Target, a PDZ domain-containing protein from Gammaproteobacteria: MSGSGGGSFGGGGVQEIACDRLSFETQLSSPKPSVVAGINVGDVLFVAIEQQLAAQVVVIKHGNQVAGGITSPKMSRLLECMRQGTQYQATVLSKAGGQVTIRISP

Starting binder, a 90-residue minibinder: HKTMLELFREAYSEEDALRIASLMRRVAAEEGVAGKAEELARDFFILHLNVNPALGIDLRALPEEERQAHIANAIQNFRSYIRQWKEMQQ

Co-folded model of the target and the binder:
């Protein structure tokens, strides 16, 4: 819904955060076990945009392999900032019970 | 607008869709946003539906054990989604 009729998608206020200050913690969505097995706490992973049909999504990559995706309410702003040229990284904070917590930061 | 249950039925069996809807309502209540459960679950799941194909995941084609693991991950991610959403409302 971002950009549709000029309305805000995902909530008000977050769109005001400067791209170089946008940082948050989230869990990997749909983590891929084979890729996650090679990831360690403290690792820095790539944050990339993928085109899926009519939408863009943010995925987290270890090397060239996709480890999981992002389902954050901050994703609309993250996409906007990435399109404007801000590069982000994902730092692995924890791995527990098949779940991977990361910090997205510029 | 589709309800969260209508969206869940697109990705899951009727039984799983009903169970996921119940779990998401419970999570929203535990997080103090029960009155927003439908809206938040619907918004979250639209993102989730876009992510899975980008990862090459077809939930209906997964063995039962793997599908249940993905559902559990989705519920945990929904709790994280709500917490981030609440931060944005301040």
């Amino acid at each position: 819904m971002s950009g549709s009729g000029g309305g805000s998608f995902g909530g008000g206020g977050v769109q005001e955060i400067a791209c170089d200050r946008l940082s948050f913690e989230t869990q990997l969505s749909s983590p891929k076990p084979s890729v996650v097995a090679g990831i360690n706490v403290g690792d820095v992973l790539f944050v990339a945009i993928e085109q899926q049909l009519a939408a863009q999504v943010v995925v987290i990559k270890h090397g060239n392999q996709v480890a999981g995706g992002i389902t954050s309410p901050k994703m609309s702003r993250l996409l906007e900032c990435m399109r404007q040229g801000t590069q982000y990284q994902a730092t692995v904070l924890s791995k527990a019970g098949g779940q991977v917590t990361i910090r997205i930061s510029p | 607008h589709k309800t969260m249950l209508e969206l869940f039925r697109e990705a899951y069996s009727e039984e799983d869709a009903l169970r996921i809807a119940s779990l998401m309502r419970r999570v929203a209540a535990e997080e103090g946003v029960a009155g927003k459960a439908e809206e938040l679950a619907r918004d979250f799941f639209i993102l989730h539906l876009n992510v899975n194909p980008a990862l090459g995941i077809d939930l209906r084609a997964l063995p039962e054990e793997e599908r249940q693991a993905h559902i559990a991950n989705a519920i945990q991610n929904f709790r994280s989604y709500i917490r981030q959403w609440k931060e944005m409302q301040q």

Binder helix 3 lies against target strand residues V57, V66, G68 and G69 and loop residue T71. Binder helix 4 meets the target's T26–P31 stretch and S72–K74. All structures and binding effects here are computed, not measured. Each mutant is made from the parent sequence, the best design so far, and replaces it only if predicted to bind better.

## Mutant 1

Binder Y81 contacts target T71, S72 and P73; binder M88 contacts target V14, P73 and K74. Does Y81→F/M88→E hold onto the target as well as before?

Result: No, it is predicted to hold less well. E88 forms a salt bridge with target K74, but binder E87 loses its own, and F81 leaves target T71. Neither mutation can be blamed alone.

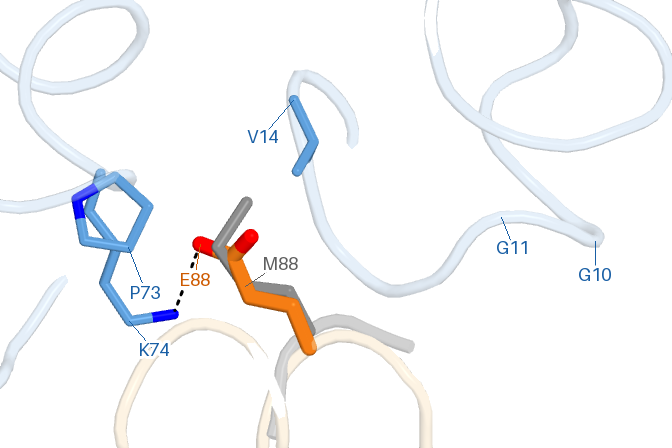
M88→E, with the old side chain gray, the new orange, and target V14, P73 and K74 blue. Here and below, any dashes link polar atoms that lie close in one sampled model; the text counts only contacts that most of the models share.

## Mutant 2

Binder Q84, in helix 4, hydrogen-bonds to target T26 and S72 and touches P73. How does Q84→E affect binding?

Result: Favourably: predicted binding improves, and E84 joins the parent sequence. It keeps both hydrogen bonds and rests against target S72, while binder N77 gains a bond to target Q27. The negative charge may suit nearby target K74.

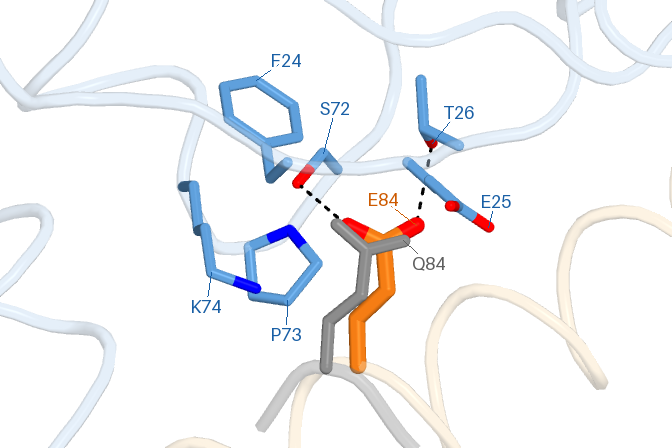
Q84→E with target T26, S72, P73 and K74.

## Mutant 3

Binder S80, in helix 4, lies against target Q27. Does S80→L make the binder stickier?

Result: No, it is modelled as about equally sticky. Leucine meets the same polar residue, apparently gaining little from its bulk. Elsewhere, hydrogen bonding is both gained and lost.

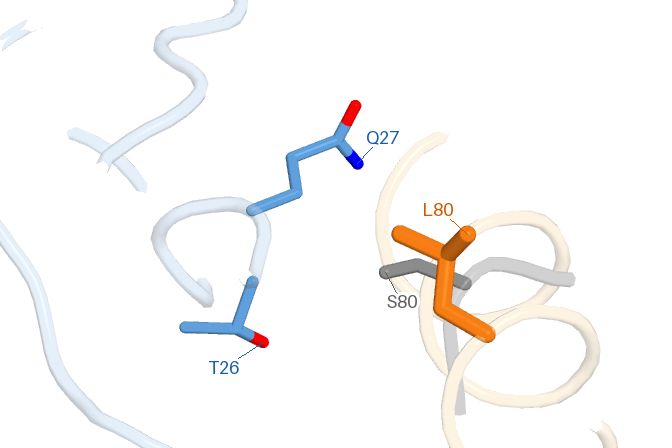
S80→L with target T26 and Q27.

## Mutant 4

Binder L55, in helix 3, contacts target S30, V66 and G68, with a backbone hydrogen bond to target K32. Following L55→F, how does the binder compare with the parent sequence?

Result: It is predicted to bind worse. Phenylalanine keeps the side-chain contacts but loses the backbone bond, perhaps because the ring fits less easily against the target strand.

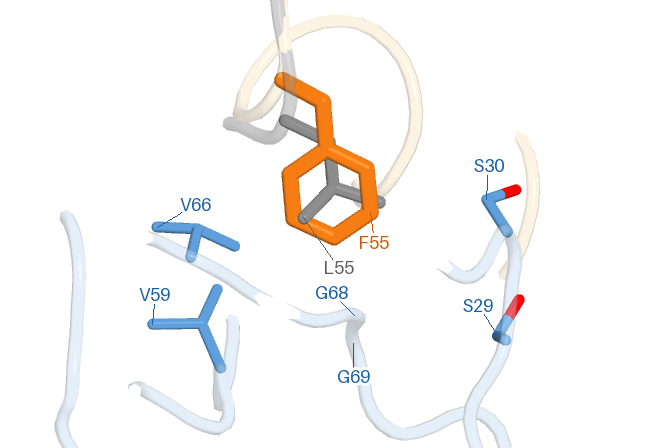
L55→F with target S30, V66 and G68.

## Mutant 5

Binder loop residue I57 grazes target S30, while binder Y81 covers target T71–P73. Does I57→T/Y81→L cost any binding?

Result: Yes, the predicted loss is large. T57 makes no lasting contact, and L81 trades target T71 and S72 for F9, keeping P73. Losing the broad aromatic ring is a plausible cause, though it is not isolated.

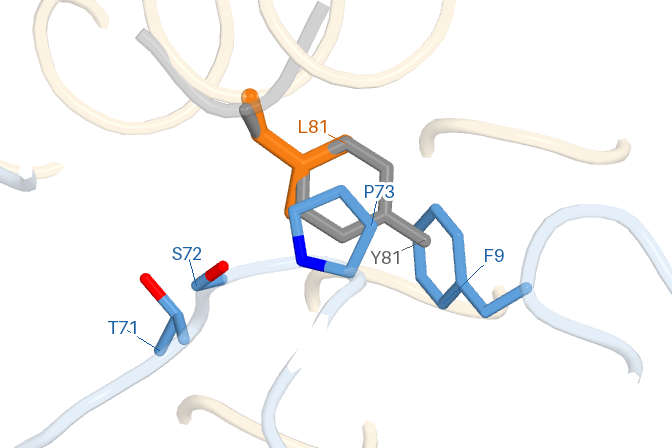
Y81→L with target F9, T71, S72 and P73.

## Mutant 6

Binder L55 sits against target S30, V66 and G68; binder Q89 has no regular partner. Does L55→K/Q89→N hold on as well as before?

Result: No, its computed hold is far weaker. K55 retains only target V66, and N89 stays unengaged. A charge probably suits this largely nonpolar patch poorly.

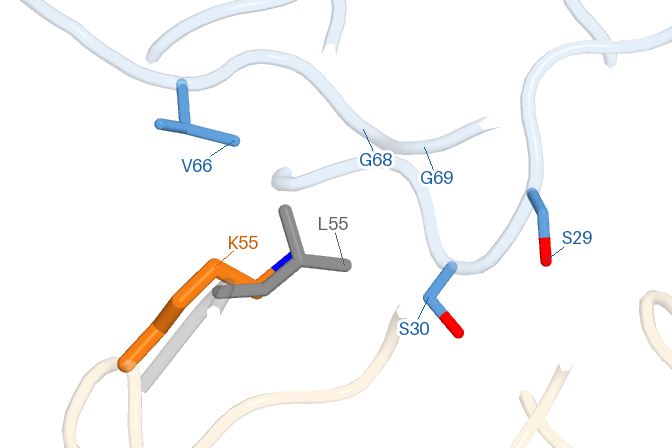
L55→K with target S30, V66 and G68.

## Mutant 7

Binder Y81, in helix 4, spans the target's T71–P73 loop segment. What is the effect of Y81→K?

Result: Very unfavourable: predicted binding suffers greatly. Lysine keeps those contacts and adds a hydrogen bond to the backbone of target Q27, so its contacts do not explain the loss. Burying a charge in place of a ring may be costly.

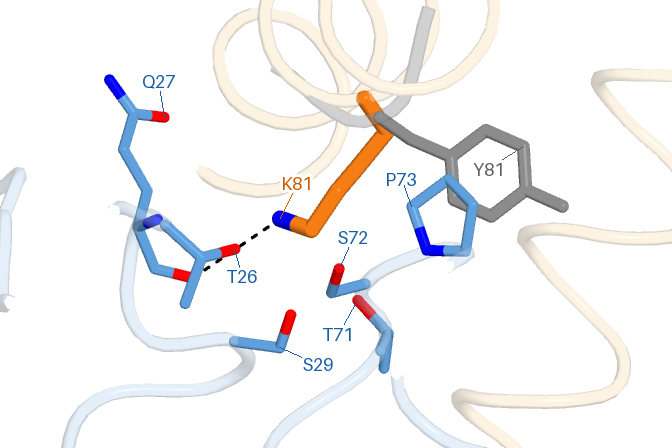
Y81→K with target Q27, T71, S72 and P73.

## Mutant 8

Binder H48, in helix 3, only brushes target S29, S30 and T71; binder H70, in helix 4, brushes target S30. Does H48→F/H70→N make the binder stickier?

Result: Yes, it is predicted to be stickier, and both mutations enter the parent sequence. F48 settles against target T71, and N70 hydrogen-bonds to target S30. Firming up marginal contacts likely helps, though either mutation could be responsible.

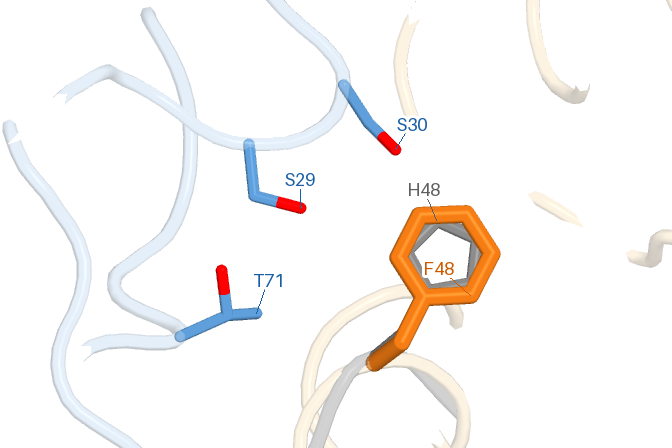
H48→F with target S29, S30 and T71.

## Mutant 9

Binder E10 and S22, in helices 1 and 2, make no sustained target contact. How does E10→Q/S22→R compare with the parent sequence?

Result: It is expected to bind comparably. Both new residues also stay off the interface.

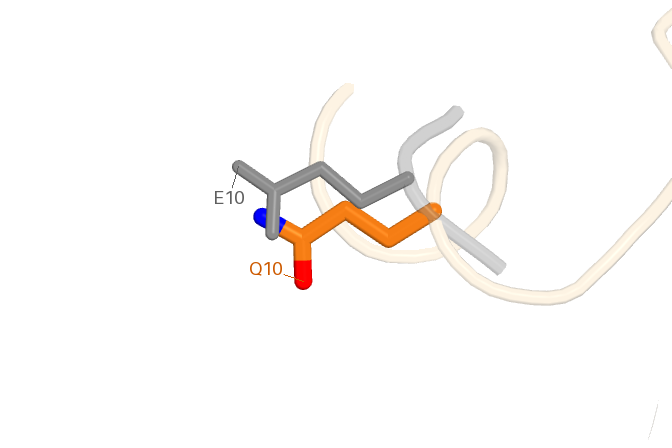
E10→Q, with no target residue near enough to draw.

## Mutant 10

Binder F44, in helix 3, leans on target T71. Does F44→N cost anything?

Result: No, predicted binding holds. Asparagine hydrogen-bonds to the backbone of target T71, which may compensate for the missing ring.

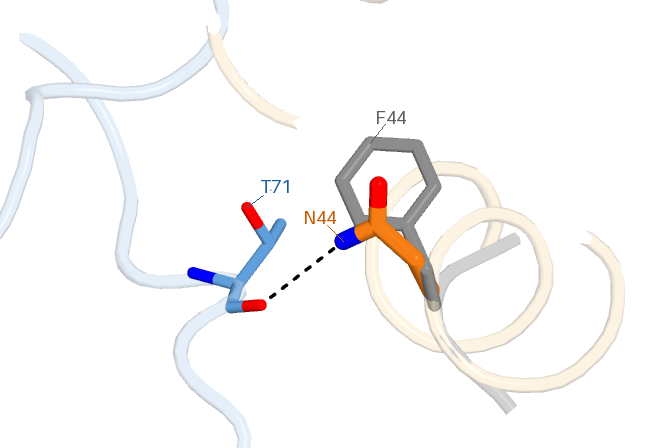
F44→N with target T71.

## Mutant 11

Binder F44 meets target T71, and binder L55 now covers target V66, G68 and G69. Does F44→H/L55→K hold on as well as before?

Result: No, its modelled hold is far weaker. H44 only skims target T71, and K55 only skims target V66. Mutant 6 shares L55→K, which points to lysine, although it is never tested alone.

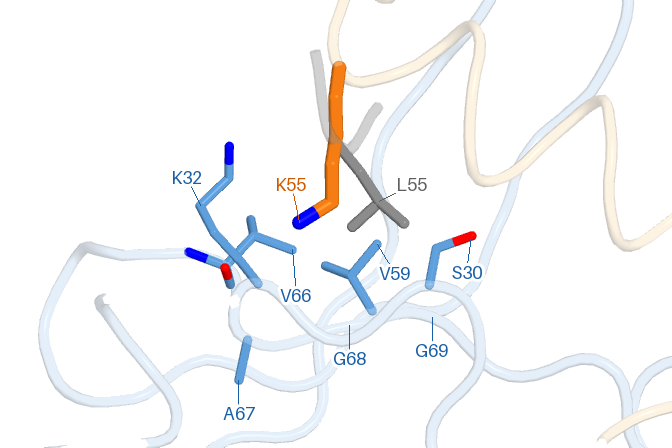
L55→K with target V66, G68 and G69.

## Mutant 12

Binder F48 rests on target T71. What does F48→L do to binding?

Result: The predicted effect is neutral. Leucine keeps that contact, suggesting that a ring is unnecessary here.

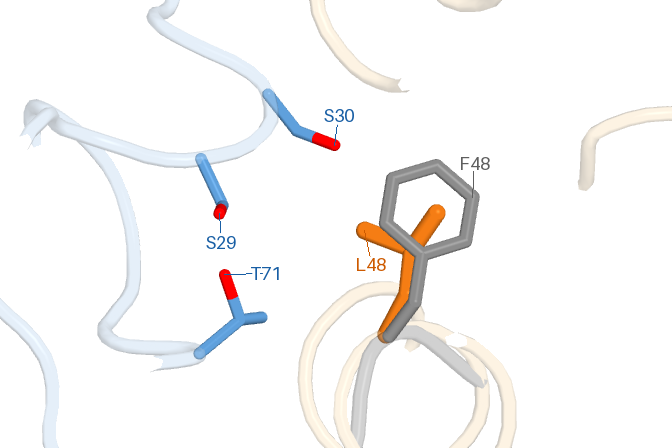
F48→L with target S29, S30 and T71.

## Mutant 13

Binder V51, in helix 3, fits against target V57 and G69; binder Y81 now contacts target S72 and P73. Does V51→R/Y81→Q make the binder stickier?

Result: No, it is predicted to be far less sticky. The binder cannot be placed reliably, so its new contacts are unknown. Crowding by a long, charged arginine and loss of the tyrosine ring could both contribute.

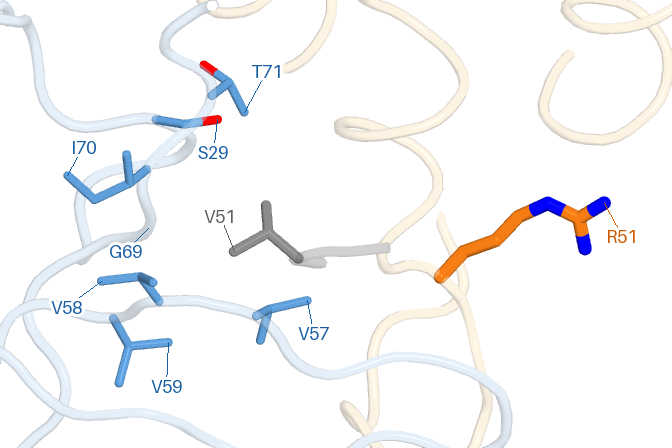
V51→R, overlaid on the parent's pose, with target V57, V59 and G69.

## Mutant 14

Binder F44 touches target T71, while binder N50, also in helix 3, scarcely reaches target Q52, A55 and V57. How does F44→Y/N50→D compare with the parent sequence?

Result: Computed binding is comparable. Y44 preserves the ring contact, and D50 remains peripheral, which probably makes its charge tolerable.

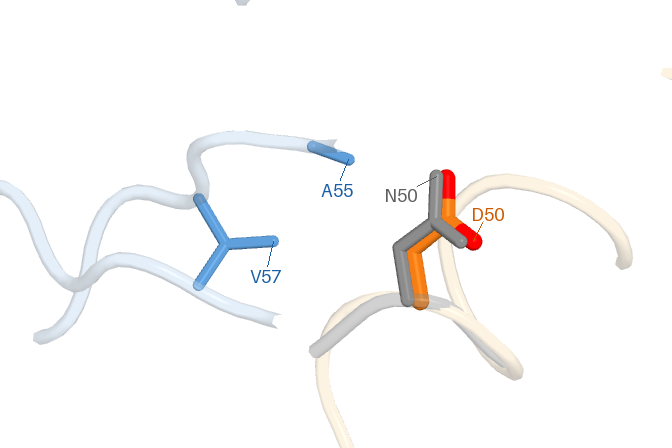
N50→D with target A55 and V57.

## Mutant 15

Binder N52, in helix 3, hydrogen-bonds to target S30; the binder's terminal Q90 grazes target G10. Does N52→Y/Q90→F cost any binding?

Result: Yes, predicted binding falls. Y52 loses the hydrogen bond, and F90 finds no stable partner. The lost bond is the likelier cause, but the mutations are not separated.

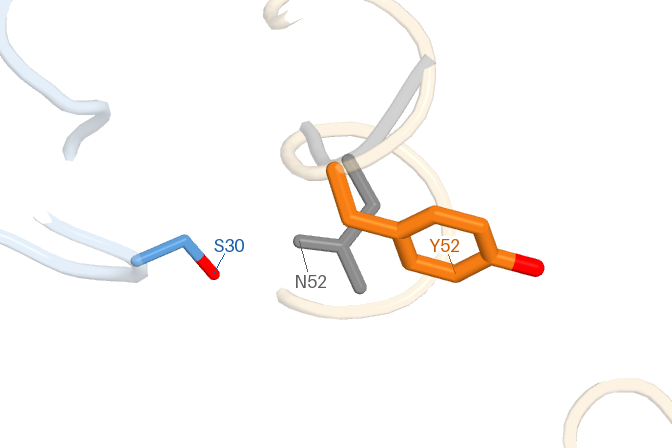
N52→Y with target S30.

## Mutant 16

In helix 4, binder N73 hydrogen-bonds to the target's S30 backbone and touches its P31; binder M88 contacts target V14, P73 and K74. Does N73→S/M88→L hold on as well as before?

Result: Yes, about as well in the prediction. S73 loses the bond, while L88 keeps target P73 and K74. The lost contacts appear dispensable, unless the mutations offset each other.

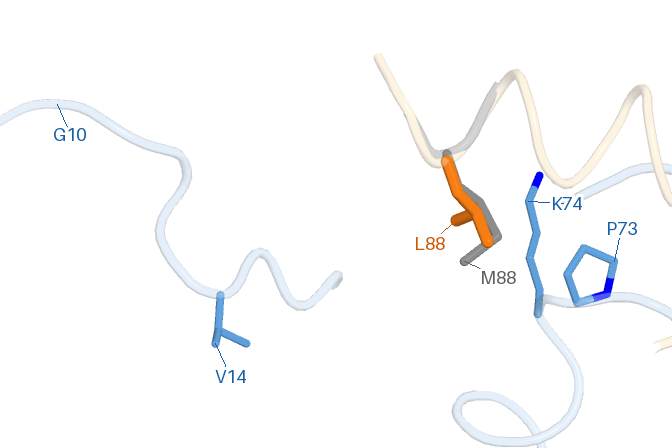
M88→L with target V14, P73 and K74.

## Mutant 17

Binder E87, in helix 4, forms a salt bridge with target K74. What is the effect of E87→Q?

Result: Neutral: modelled binding is essentially unaltered. Q87 makes no persistent contact, so the bridge seems to add little, perhaps because water competes for the charges.

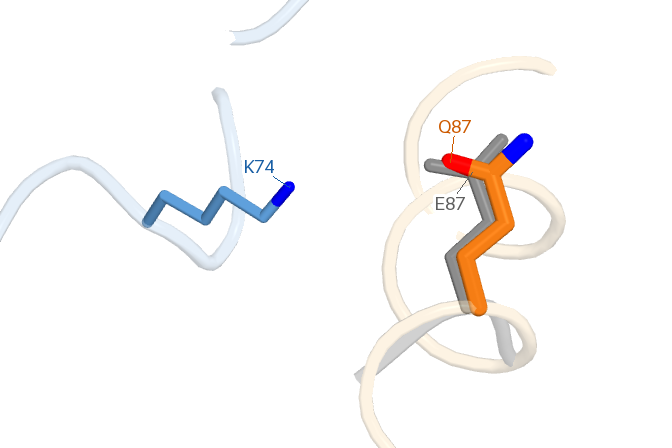
E87→Q with target K74.

## Mutant 18

Binder N73 bonds to the target's S30 backbone and lies against its P31. Does N73→Q make the binder stickier?

Result: No, it is predicted to be about equally sticky. The longer amide keeps target P31, but binder positions 70 and 73 both lose their bonds to target S30. New contacts, including binder V51 with target T71, may compensate.

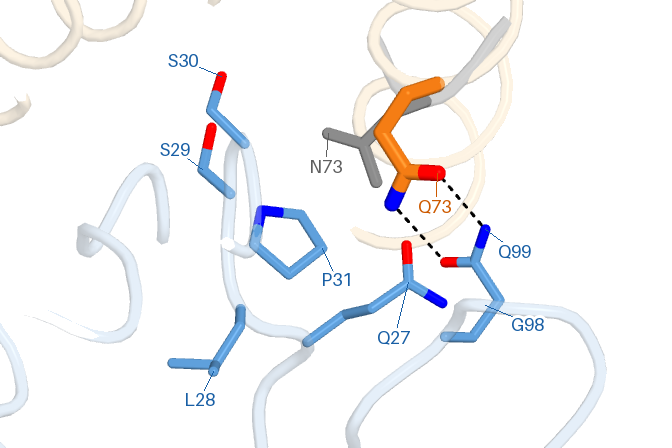
N73→Q with target S30, P31 and Q99.

## Mutant 19

Binder E87 pairs with the positive charge of target K74. Does E87→D cost anything?

Result: No, expected binding holds. The shorter aspartate keeps the charge but loses the bridge, again suggesting that this pairing is optional.

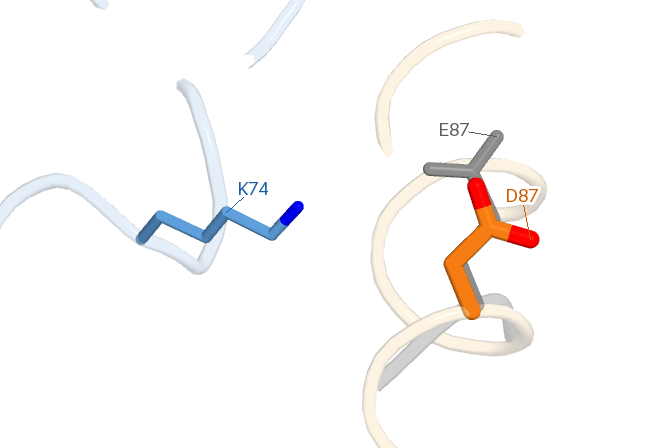
E87→D with target K74.

## What the predictions favour

The best design overall carries Q84→E/H48→F/H70→N: HKTMLELFREAYSEEDALRIASLMRRVAAEEGVAGKAEELARDFFILFLNVNPALGIDLRALPEEERQANIANAIQNFRSYIREWKEMQQ

It is predicted to bind far better than the starting binder, with a confidently modelled interface.

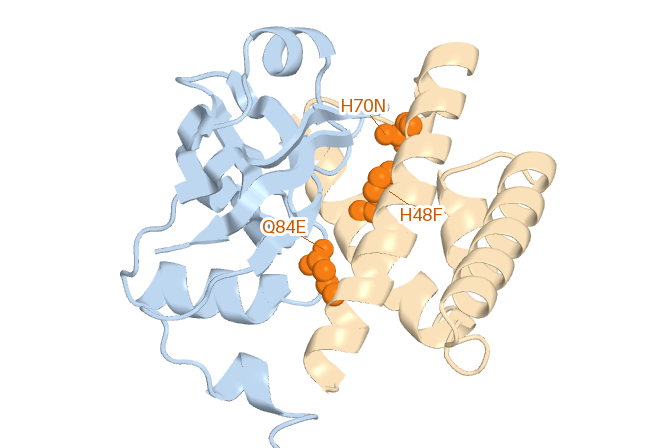
The final complex, with the target pale blue, the binder pale orange, and binder F48, N70 and E84 as orange spheres.

On binder helix 3, the predictions favour aliphatic V51 and L55 against the target's valine- and glycine-rich strands, phenylalanine or leucine at 48 beside target T71, and N52 bonded to target S30. On helix 4, they favour Y81 over target S72 and P73, and E84 bonded to target T26 and S72, along with N70. Support for V51, N52 and N70 comes only from paired mutations.

Binder positions 44, 50, 73, 80 and 87 tolerate some substitution, and 88 accepts leucine. The predictions argue against lysine at 81 and phenylalanine at 55. On paired evidence, they also discourage other replacements of Y81, positive charge at 51 or 55, and a bulky ring at 52.